Fitting a nanobody to the helical face of 7,8-dihydroneopterin aldolase

A helical surface rich in glycine, alanine and valine offers a binder few large side chains to grip, while its polar borders demand new hydrogen bonds wherever water is displaced. A site on 7,8-dihydroneopterin aldolase from Hyphomicrobiales posed this problem for a nanobody. Every structure and binding effect described here was computed, not measured.

Target sequence: MSGRYTITMKNCAFYAYHGVLPEEERMGQRFFVDVTVDVDDAAALADDFTNAVDYGGLYPVVGAVVTERRFQLIEALAAAIAEAVAAYHQAITRVEVAVRKPSVPIPGILDHVEARLVRDVR

Starting nanobody: QWQLVESGGGLVQAGGSLRLSCTASGFTVSNYVMGWYRQTAGNEREWVAFILRSGSTIYADSVKGRFTISRDNAKNTVYLQMNSLKPEDTAVYYCAAIPPRSGAISWGQGTPVTVSS

Folding the sequences together gives this model.
């Protein structure tokens, strides 16, 4: 019960080449990612920075998936991020990922499309 | 101070295999995300593979199914087994460690790999 908390990395920006269209694969665009992890671990609450879930390590893992893998669907990208984050540390019990794509190739005006995925780890 | 020393690079023909090693000192490899990046002339370093603290592995699309990252905690060493090598795999390969909270990746000196056709 005690020792449960969340960590959020909000609005992480990456340049990547996801999308169905050939133009998206060639030109790329910015993608924005939120990652929230639920943690069941007393280390951070006991000020044990060595053993606590480390968002400094989560960020490069997320970045590697976003920039070095390519998906047609942002839903698939969100799932891949969630899988990598869930495996990052055994104290993580739940992962929520949102991927936002501002340059949506549809005939309309909107800020972005977002794919949001929740993965329970245990 | 954290140090990473790579070895195992060299010249190999396409279709061949190499195994890179990265021995760490100053920290325990199982406590951190460890990985491999590679760099070709005129380009930024490209991520290749990570081994996560849990022991799970993730790979860039360009190497998936051909490369395997592993670690030996007793030797404080991380490996990259590279099979079915292609000329496109020619690069300098860098071992990487992600330190807690600092945000800066710790790098080795690099080991060159050349794949001839």
């Amino acid at each position: 019960m005690s020792g449960r908390y969340t960590i959020t990395m909000k609005n992480c920006a990456f340049y990547a080449y996801h999308g169905v269209l050939p133009e998206e694969e060639r030109m790329g665009q910015r993608f924005f990612v939120d990652v929230t992890v639920d943690v069941d671990d007393a280390a951070a609450l006991a000020d044990d920075f060595t053993n606590a879930v480390d968002y400094g390590g989560l960020y490069p893992v997320v970045g590697a998936v976003v920039t070095e893998r390519r998906f047609q669907l942002i839903e698939a990208l969100a799932a891949a991020i969630a899988e990598a984050v869930a495996a990052y540390h055994q104290a993580i019990t739940r992962v929520e990922v949102a991927v936002r794509k501002p340059s949506v190739p549809i005939p309309g005006i909107l800020d972005h499309v977002e794919a949001r995925l929740v993965r329970d780890v245990r | 101070q954290w140090q990473l020393v790579e070895s195992g690079g060299g010249l190999v023909q396409a279709g061949g295999s190499l195994r890179l090693s990265c021995t760490a000192s100053g920290f325990t490899v199982s406590n951190y995300v460890m990985g491999w990046y590679r760099q070709t002339a005129g380009n930024e370093r490209e991520w290749v593979a990570f081994i996560l603290r849990s022991g799970s592995t993730i790979y860039a699309d360009s190497v998936k199914g051909r490369f395997t990252i592993s670690r030996d905690n007793a030797k404080n060493t991380v490996y990259l087994q590279m099979n079915s090598l292609k000329p496109e795999d020619t690069a300098v390969y860098y071992c990487a460690a992600i330190p807690p909270r600092s945000g800066a990746i710790s790098w080795g000196q690099g080991t060159p790999v050349t794949v001839s056709s």

Residues are numbered sequentially along each chain, not by an antibody convention. Initially, the binder's Val33, Phe50 and Leu52 gathered around target Val61, and its CDR3 loop reached target Asp54 and Tyr55. A script chose the substitutions, and each mutant was made from, and compared with, the best design so far.

Phe50Asn replaced a CDR2 ring that lay against target Pro60, Val61 and Ala64. The calculation suggested poorer binding. No reliable pose emerged, but a small polar amide was probably a poor cover for three nonpolar residues.

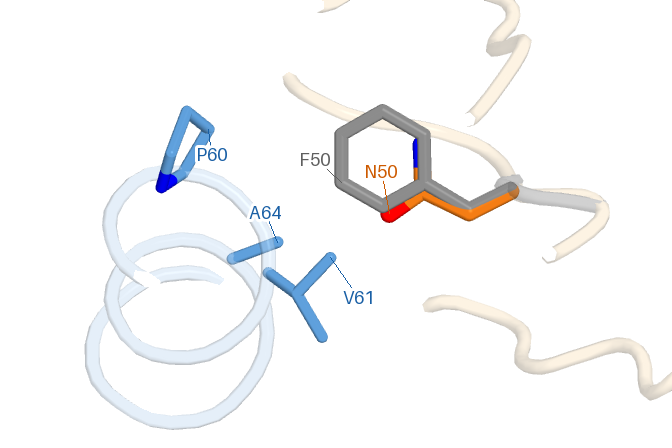
Phe50Asn, overlaid on the earlier pose near target Pro60, Val61 and Ala64, with the old side chain gray, the new one orange and target residues blue. Dashes in these pictures mark polar contacts in a single prediction; the discussion ignores those that don't recur across predictions.

Leu52Ile + Ile58Met + Arg101Gly altered two loops. In CDR2, Leu52 had touched target Val61, Ala87 and Tyr88, and Ile58 target Ala84; in CDR3, Arg101 had touched target Asp54 and Tyr55. The combination appeared to impair predicted binding. The mutant could not be placed with confidence, and no single substitution could be blamed.

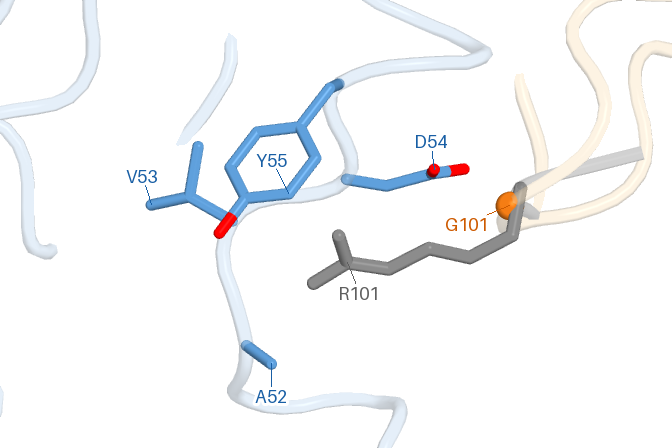
Arg101Gly near target Ala52, Val53, Asp54 and Tyr55.

Arg101Trp changed only the arginine beside target Asp54 and Tyr55. This mutant far outperformed the starting design in modelled binding and was carried forward. The indole settled against target Phe49, while binder Arg53 lost its contacts with target His89. Burying one aromatic surface against another probably outweighed that loss.

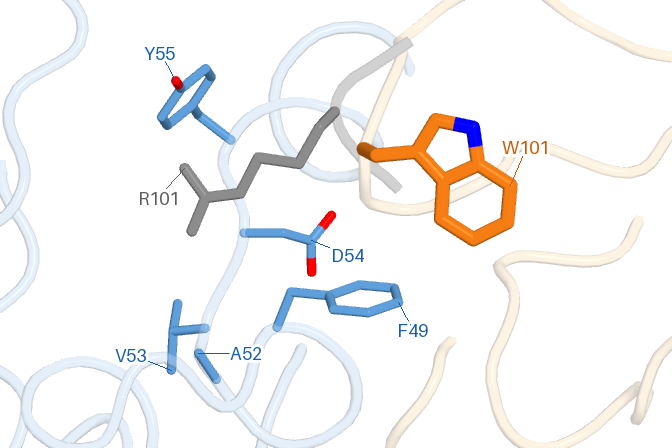
Arg101Trp near target Phe49, Asp54 and Tyr55.

Pro100Ser replaced the neighboring CDR3 residue, which rested on target Asp54. It was predicted to lose by a wide margin. Serine hydrogen-bonded to the backbone of target Thr50 but gave up the aspartate contact. Proline restricts backbone rotation and may have held the loop in a useful shape.

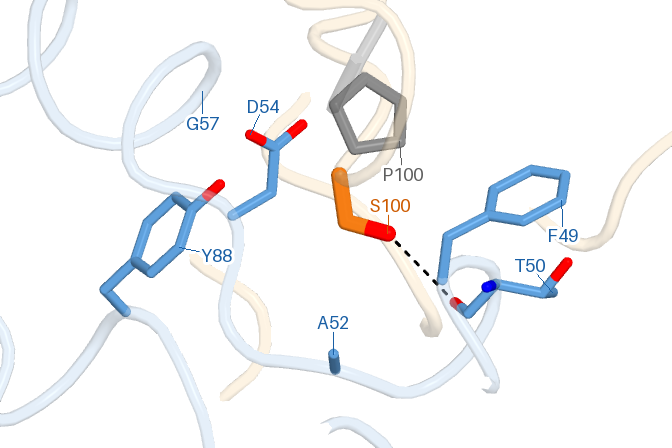
Pro100Ser near target Phe49, Thr50 and Asp54.

Val33Leu + Ala104Lys enlarged a CDR1 residue touching target Val61 and Tyr88, and put a charge at a CDR3 position with no steady contact. The pair made for a better predicted binder and was kept. Leu33 additionally reached target Gly57 and Pro60, and binder Arg53 gained a backbone hydrogen bond with target Tyr88, although binder Leu52 and Ile98 lost some packing. Leucine's reach was a plausible cause, since Lys104 found no partner, but neither substitution was tested alone.

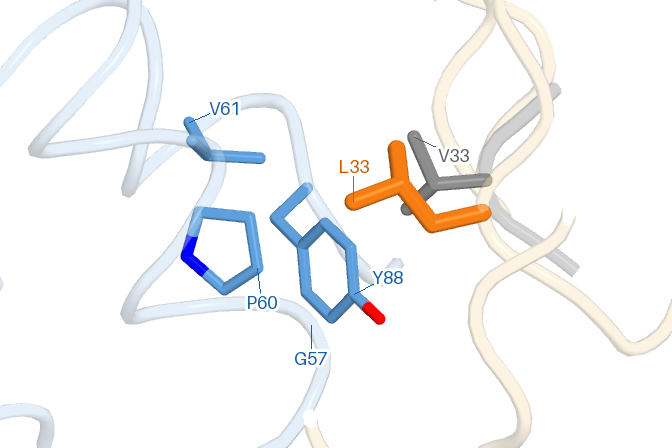
Val33Leu near target Gly57, Pro60, Val61 and Tyr88.

Phe50Arg + Ser54Tyr changed the ring over target Pro60, Val61 and Ala64, together with a CDR2 serine hydrogen-bonded to the backbones of target Ala87 and Tyr88. Modelling suggested much poorer binding and gave no dependable pose. A charge on the nonpolar patch, crowding at the serine's position, or both could have been responsible.

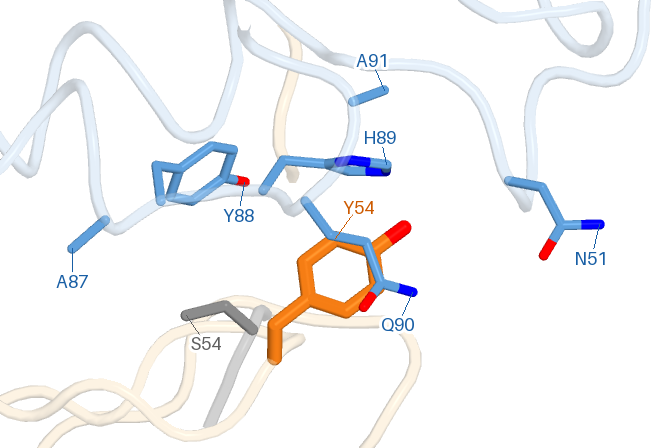
Ser54Tyr, overlaid on the earlier pose near target Ala87, Tyr88, His89 and Gln90.

Arg53Tyr + Ser54Ile replaced that serine and its CDR2 neighbor. By now Arg53 formed a salt bridge with target Asp54 and hydrogen bonds to the target backbone at Thr50, Ala52 and Tyr88. The pair appeared to impair computed binding severely. Tyr53 leaned on target Tyr88, and Ile54 on target Ala87, His89 and Gln90, but this packing apparently could not repay the lost polar bonds.

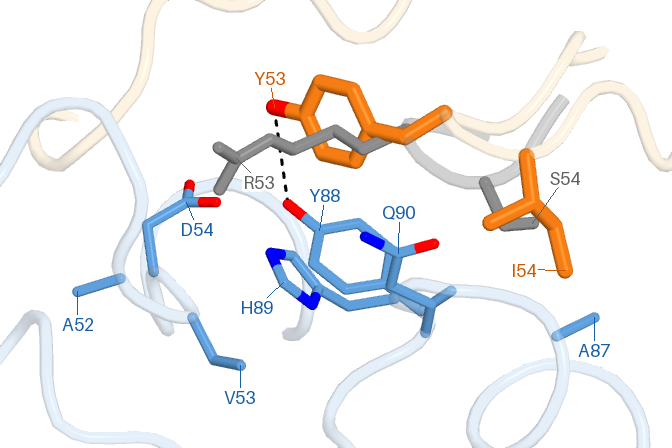
Arg53Tyr + Ser54Ile near target Asp54, Ala87, Tyr88, His89 and Gln90.

Arg53Asn + Ile58Leu + Gly103Ser changed the same arginine, the isoleucine on target Ala84, and a CDR3 glycine that grazed target Gly56 and Pro60. In predicted binding, this mutant fell far short of the best design so far. Leu58 and Ser103 preserved their predecessors' contacts, whereas Asn53 held none. The shorter reach at position 53 was the likeliest cause, though it was not isolated.

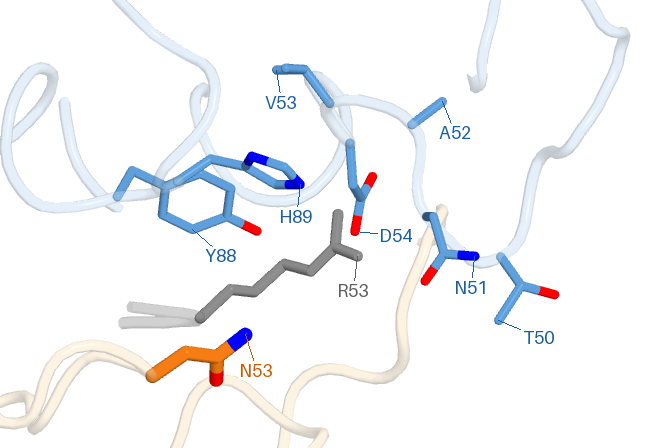
Arg53Asn near target Thr50, Ala52, Asp54 and Tyr88.

Arg53Pro + Ile98Leu + Trp101Arg replaced the bridging arginine, a CDR3 isoleucine that skimmed target Gly56, Gly57 and Pro60, and the indole on target Phe49. The prediction marked it a heavy loser. Pro53 kept only packing against target Tyr88, Leu98 met target Pro60, and Arg101 bonded to target Val53 and Asp54. These contacts probably could not replace both the polar network and the aromatic pairing.

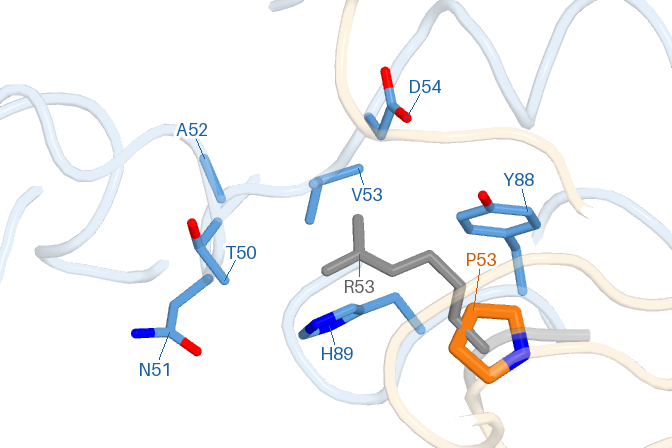
Arg53Pro near target Thr50, Ala52, Asp54 and Tyr88.

Leu33His + Arg53Gln exchanged the leucine on target Gly57, Pro60, Val61 and Tyr88, along with the arginine paired with target Asp54. This made for a far worse binder in the calculation, with no trustworthy pose. Burying a polar imidazole and removing a salt bridge may each have carried a cost.

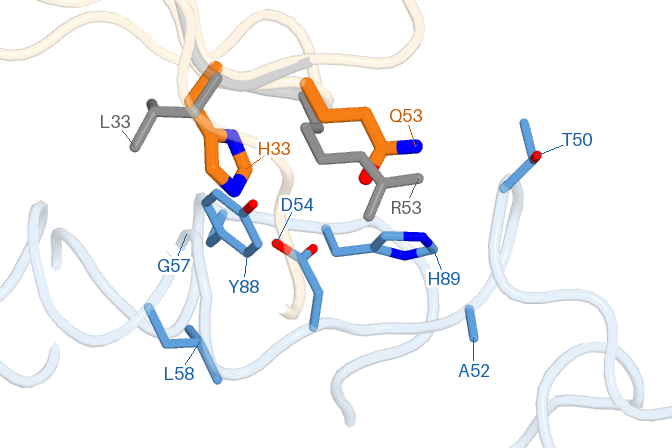
Leu33His + Arg53Gln, overlaid on the earlier pose near target Asp54, Gly57 and Tyr88.

Ser56Asn + Trp101Leu altered a CDR2 serine that brushed target Ala87 and the tryptophan on target Phe49. The calculation suggested roughly unchanged binding, and the pair was not adopted. Asn56 hydrogen-bonded to the backbone of target Ala87, while Leu101 still met target Phe49. An aliphatic group might therefore serve at position 101, although the new bond could have masked a loss.

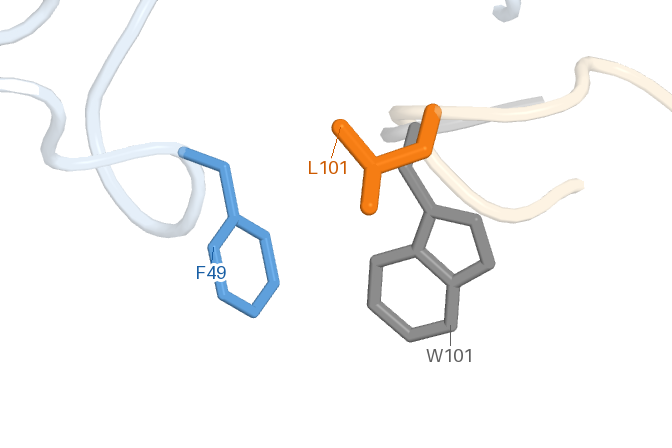
Trp101Leu near target Phe49.

Leu52Phe enlarged the CDR2 residue lying on target Ala87 and Tyr88. It appeared to impair modelled binding. The ring added target Val61 to its contacts, but binder Leu33 left target Pro60 and binder Arg53 lost two hydrogen bonds. Accommodating the ring seemed to disturb its neighbors.

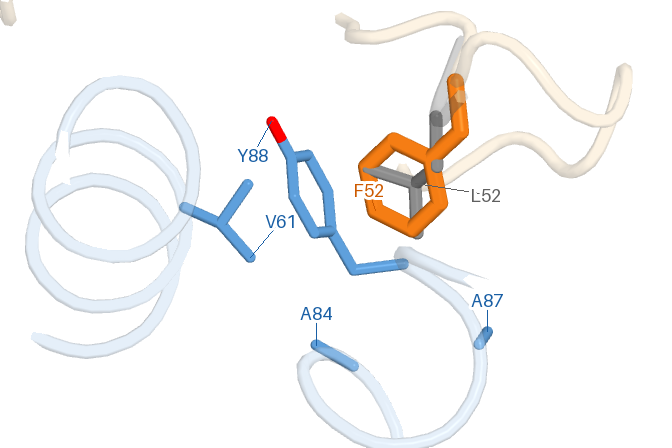
Leu52Phe near target Val61, Ala84, Ala87 and Tyr88.

Ser54Asn changed only the serine bonded to target Ala87 and Tyr88. The mutant greatly underperformed the best design so far in predicted binding. Asparagine kept the hydrogen bond to target Ala87, but the main-chain bond with target Tyr88 disappeared. Even a modestly larger polar group may have held the two backbones apart.

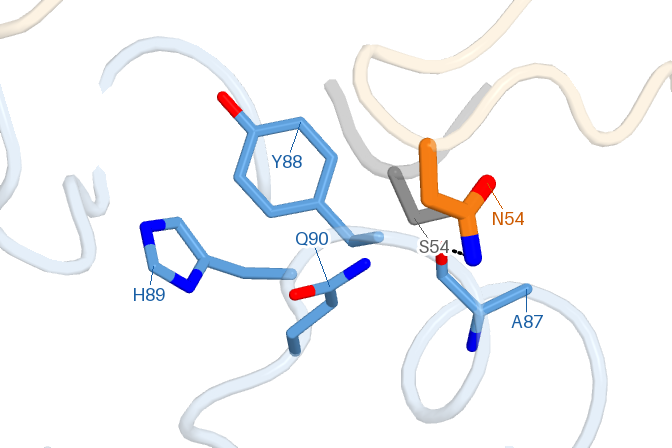
Ser54Asn near target Ala87, Tyr88, His89 and Gln90.

Ser56Phe + Ser102Thr + Gly103Arg enlarged three peripheral residues, the first close to target Ala87 and the others, in CDR3, close to target Gly56. The set was a decided loser in computed binding. Phe56 reached target Glu83 and Ala87, while Thr102 and Arg103 found no steady partners. Binder residues 33, 53 and 54 each lost a contact with target Tyr88, suggesting that the added bulk shifted the interface.

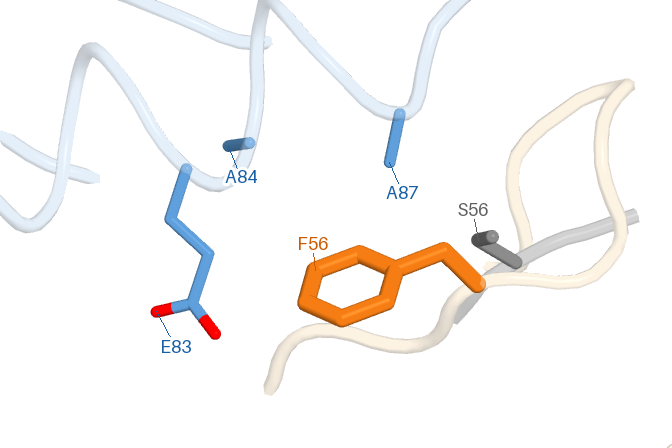
Ser56Phe near target Glu83, Ala84 and Ala87.

Ser54Ile, now on its own, replaced the serine that bonded to target Ala87 and Tyr88. It made for a much worse predicted binder. Isoleucine touched target Ala87, His89 and Gln90 but formed neither hydrogen bond. Together with the asparagine result, this implied that small size mattered here.

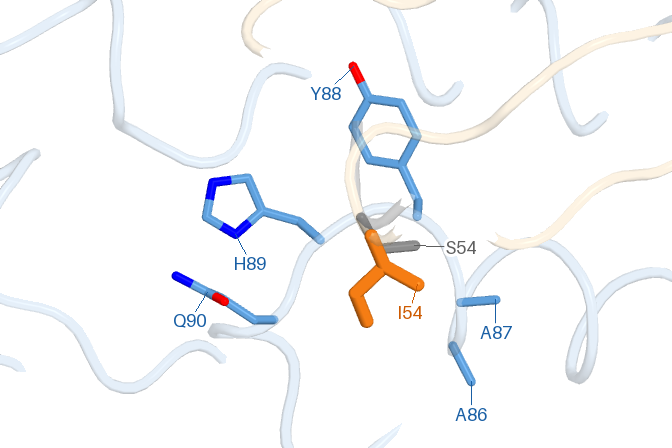
Ser54Ile near target Ala87, Tyr88, His89 and Gln90.

Asn31Lys + Leu52Phe + Pro99Arg changed a CDR1 asparagine on target Thr50, the leucine on target Ala87 and Tyr88, and a CDR3 proline in glancing contact with target Asp54. Modelling suggested better binding, and all three were retained. Phe52 spanned target Val61, Ala84, Ala87 and Tyr88, and binder Trp101 gained contacts with target Val53 and Asp54, although binder Leu33 kept only target Tyr88. Neither Lys31 nor Arg99 made steady contact. Because Leu52Phe alone had been unfavorable, its companions presumably mattered, perhaps by reshaping CDR3, but the contacts did not establish how.

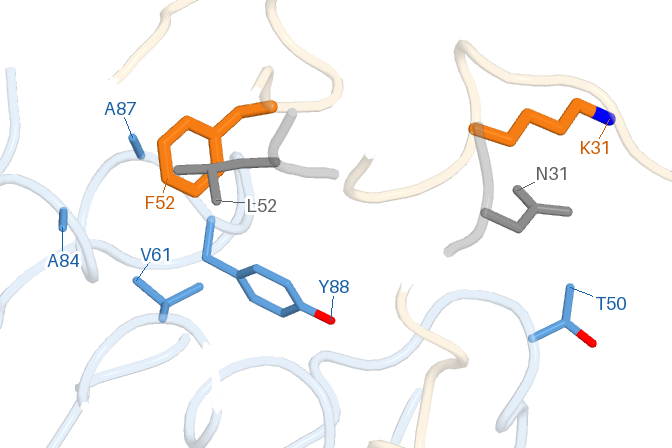
Asn31Lys + Leu52Phe near target Thr50, Val61, Ala84, Ala87 and Tyr88.

Arg53Tyr replaced an arginine that now hydrogen-bonded to the backbone of target Tyr88 and rested on target His89. It appeared to weaken predicted binding. Tyrosine formed hydrogen bonds with target Asp54 and Tyr88, so the contacts offered no simple explanation. Arginine's charge or flexibility may have mattered.

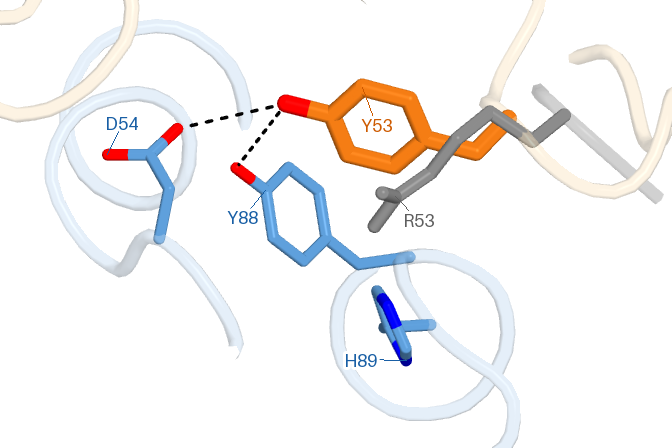
Arg53Tyr near target Asp54, Tyr88 and His89.

Phe52Ile exchanged the ring spanning target Val61, Ala84, Ala87 and Tyr88 for a branched chain. This mutant trailed far behind the best design so far in modelled binding. Isoleucine reached only target Ala87 and Tyr88. Other binder residues picked up the two vacated contacts, but apparently could not substitute for one broad ring.

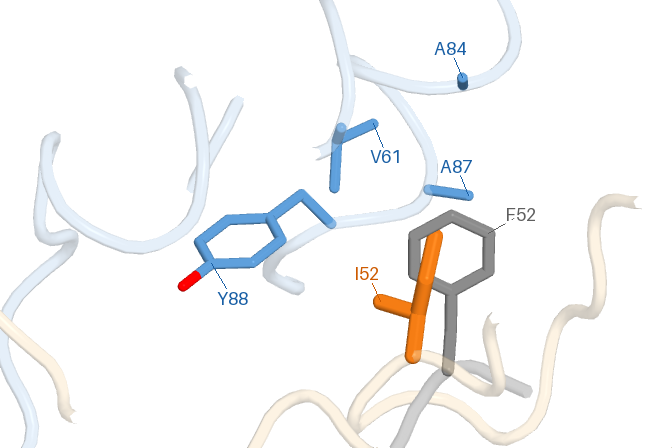
Phe52Ile near target Val61, Ala84, Ala87 and Tyr88.

The best design overall carried Asn31Lys + Val33Leu + Leu52Phe + Pro99Arg + Arg101Trp + Ala104Lys. It was predicted to bind far better than the starting nanobody, through a confidently modelled interface.

Final sequence: QWQLVESGGGLVQAGGSLRLSCTASGFTVSKYLMGWYRQTAGNEREWVAFIFRSGSTIYADSVKGRFTISRDNAKNTVYLQMNSLKPEDTAVYYCAAIRPWSGKISWGQGTPVTVSS

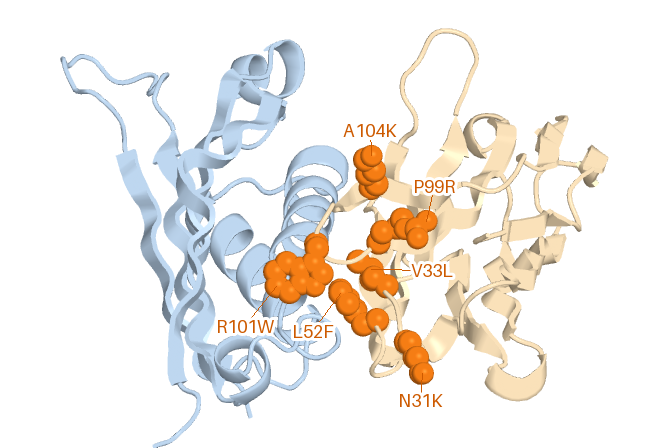
The final complex, with the target pale blue, the binder pale orange and the side chains that differ from the start as orange spheres.

For this target, the predictions favored broad nonpolar cover. The clearest gain came from binder Trp101 against target Phe49, although leucine was tolerated there alongside Ser56Asn. On the helices, they favored binder Phe50 over target Val61 and Ala64, and an aliphatic residue at position 33 beside target Tyr88. Binder Phe52 was favored only in the company of Lys31 and Arg99. The framework also contributed, through Trp47 packing and an Asp61 salt bridge to target Arg69, but neither position was varied.

Around these contacts, the predictions favored a binder with arginine at 53, a small serine at 54 and proline at 100. They argued against polar or charged groups at 50, larger side chains at 54, and added bulk at the rim that came at the expense of contacts with target Tyr88.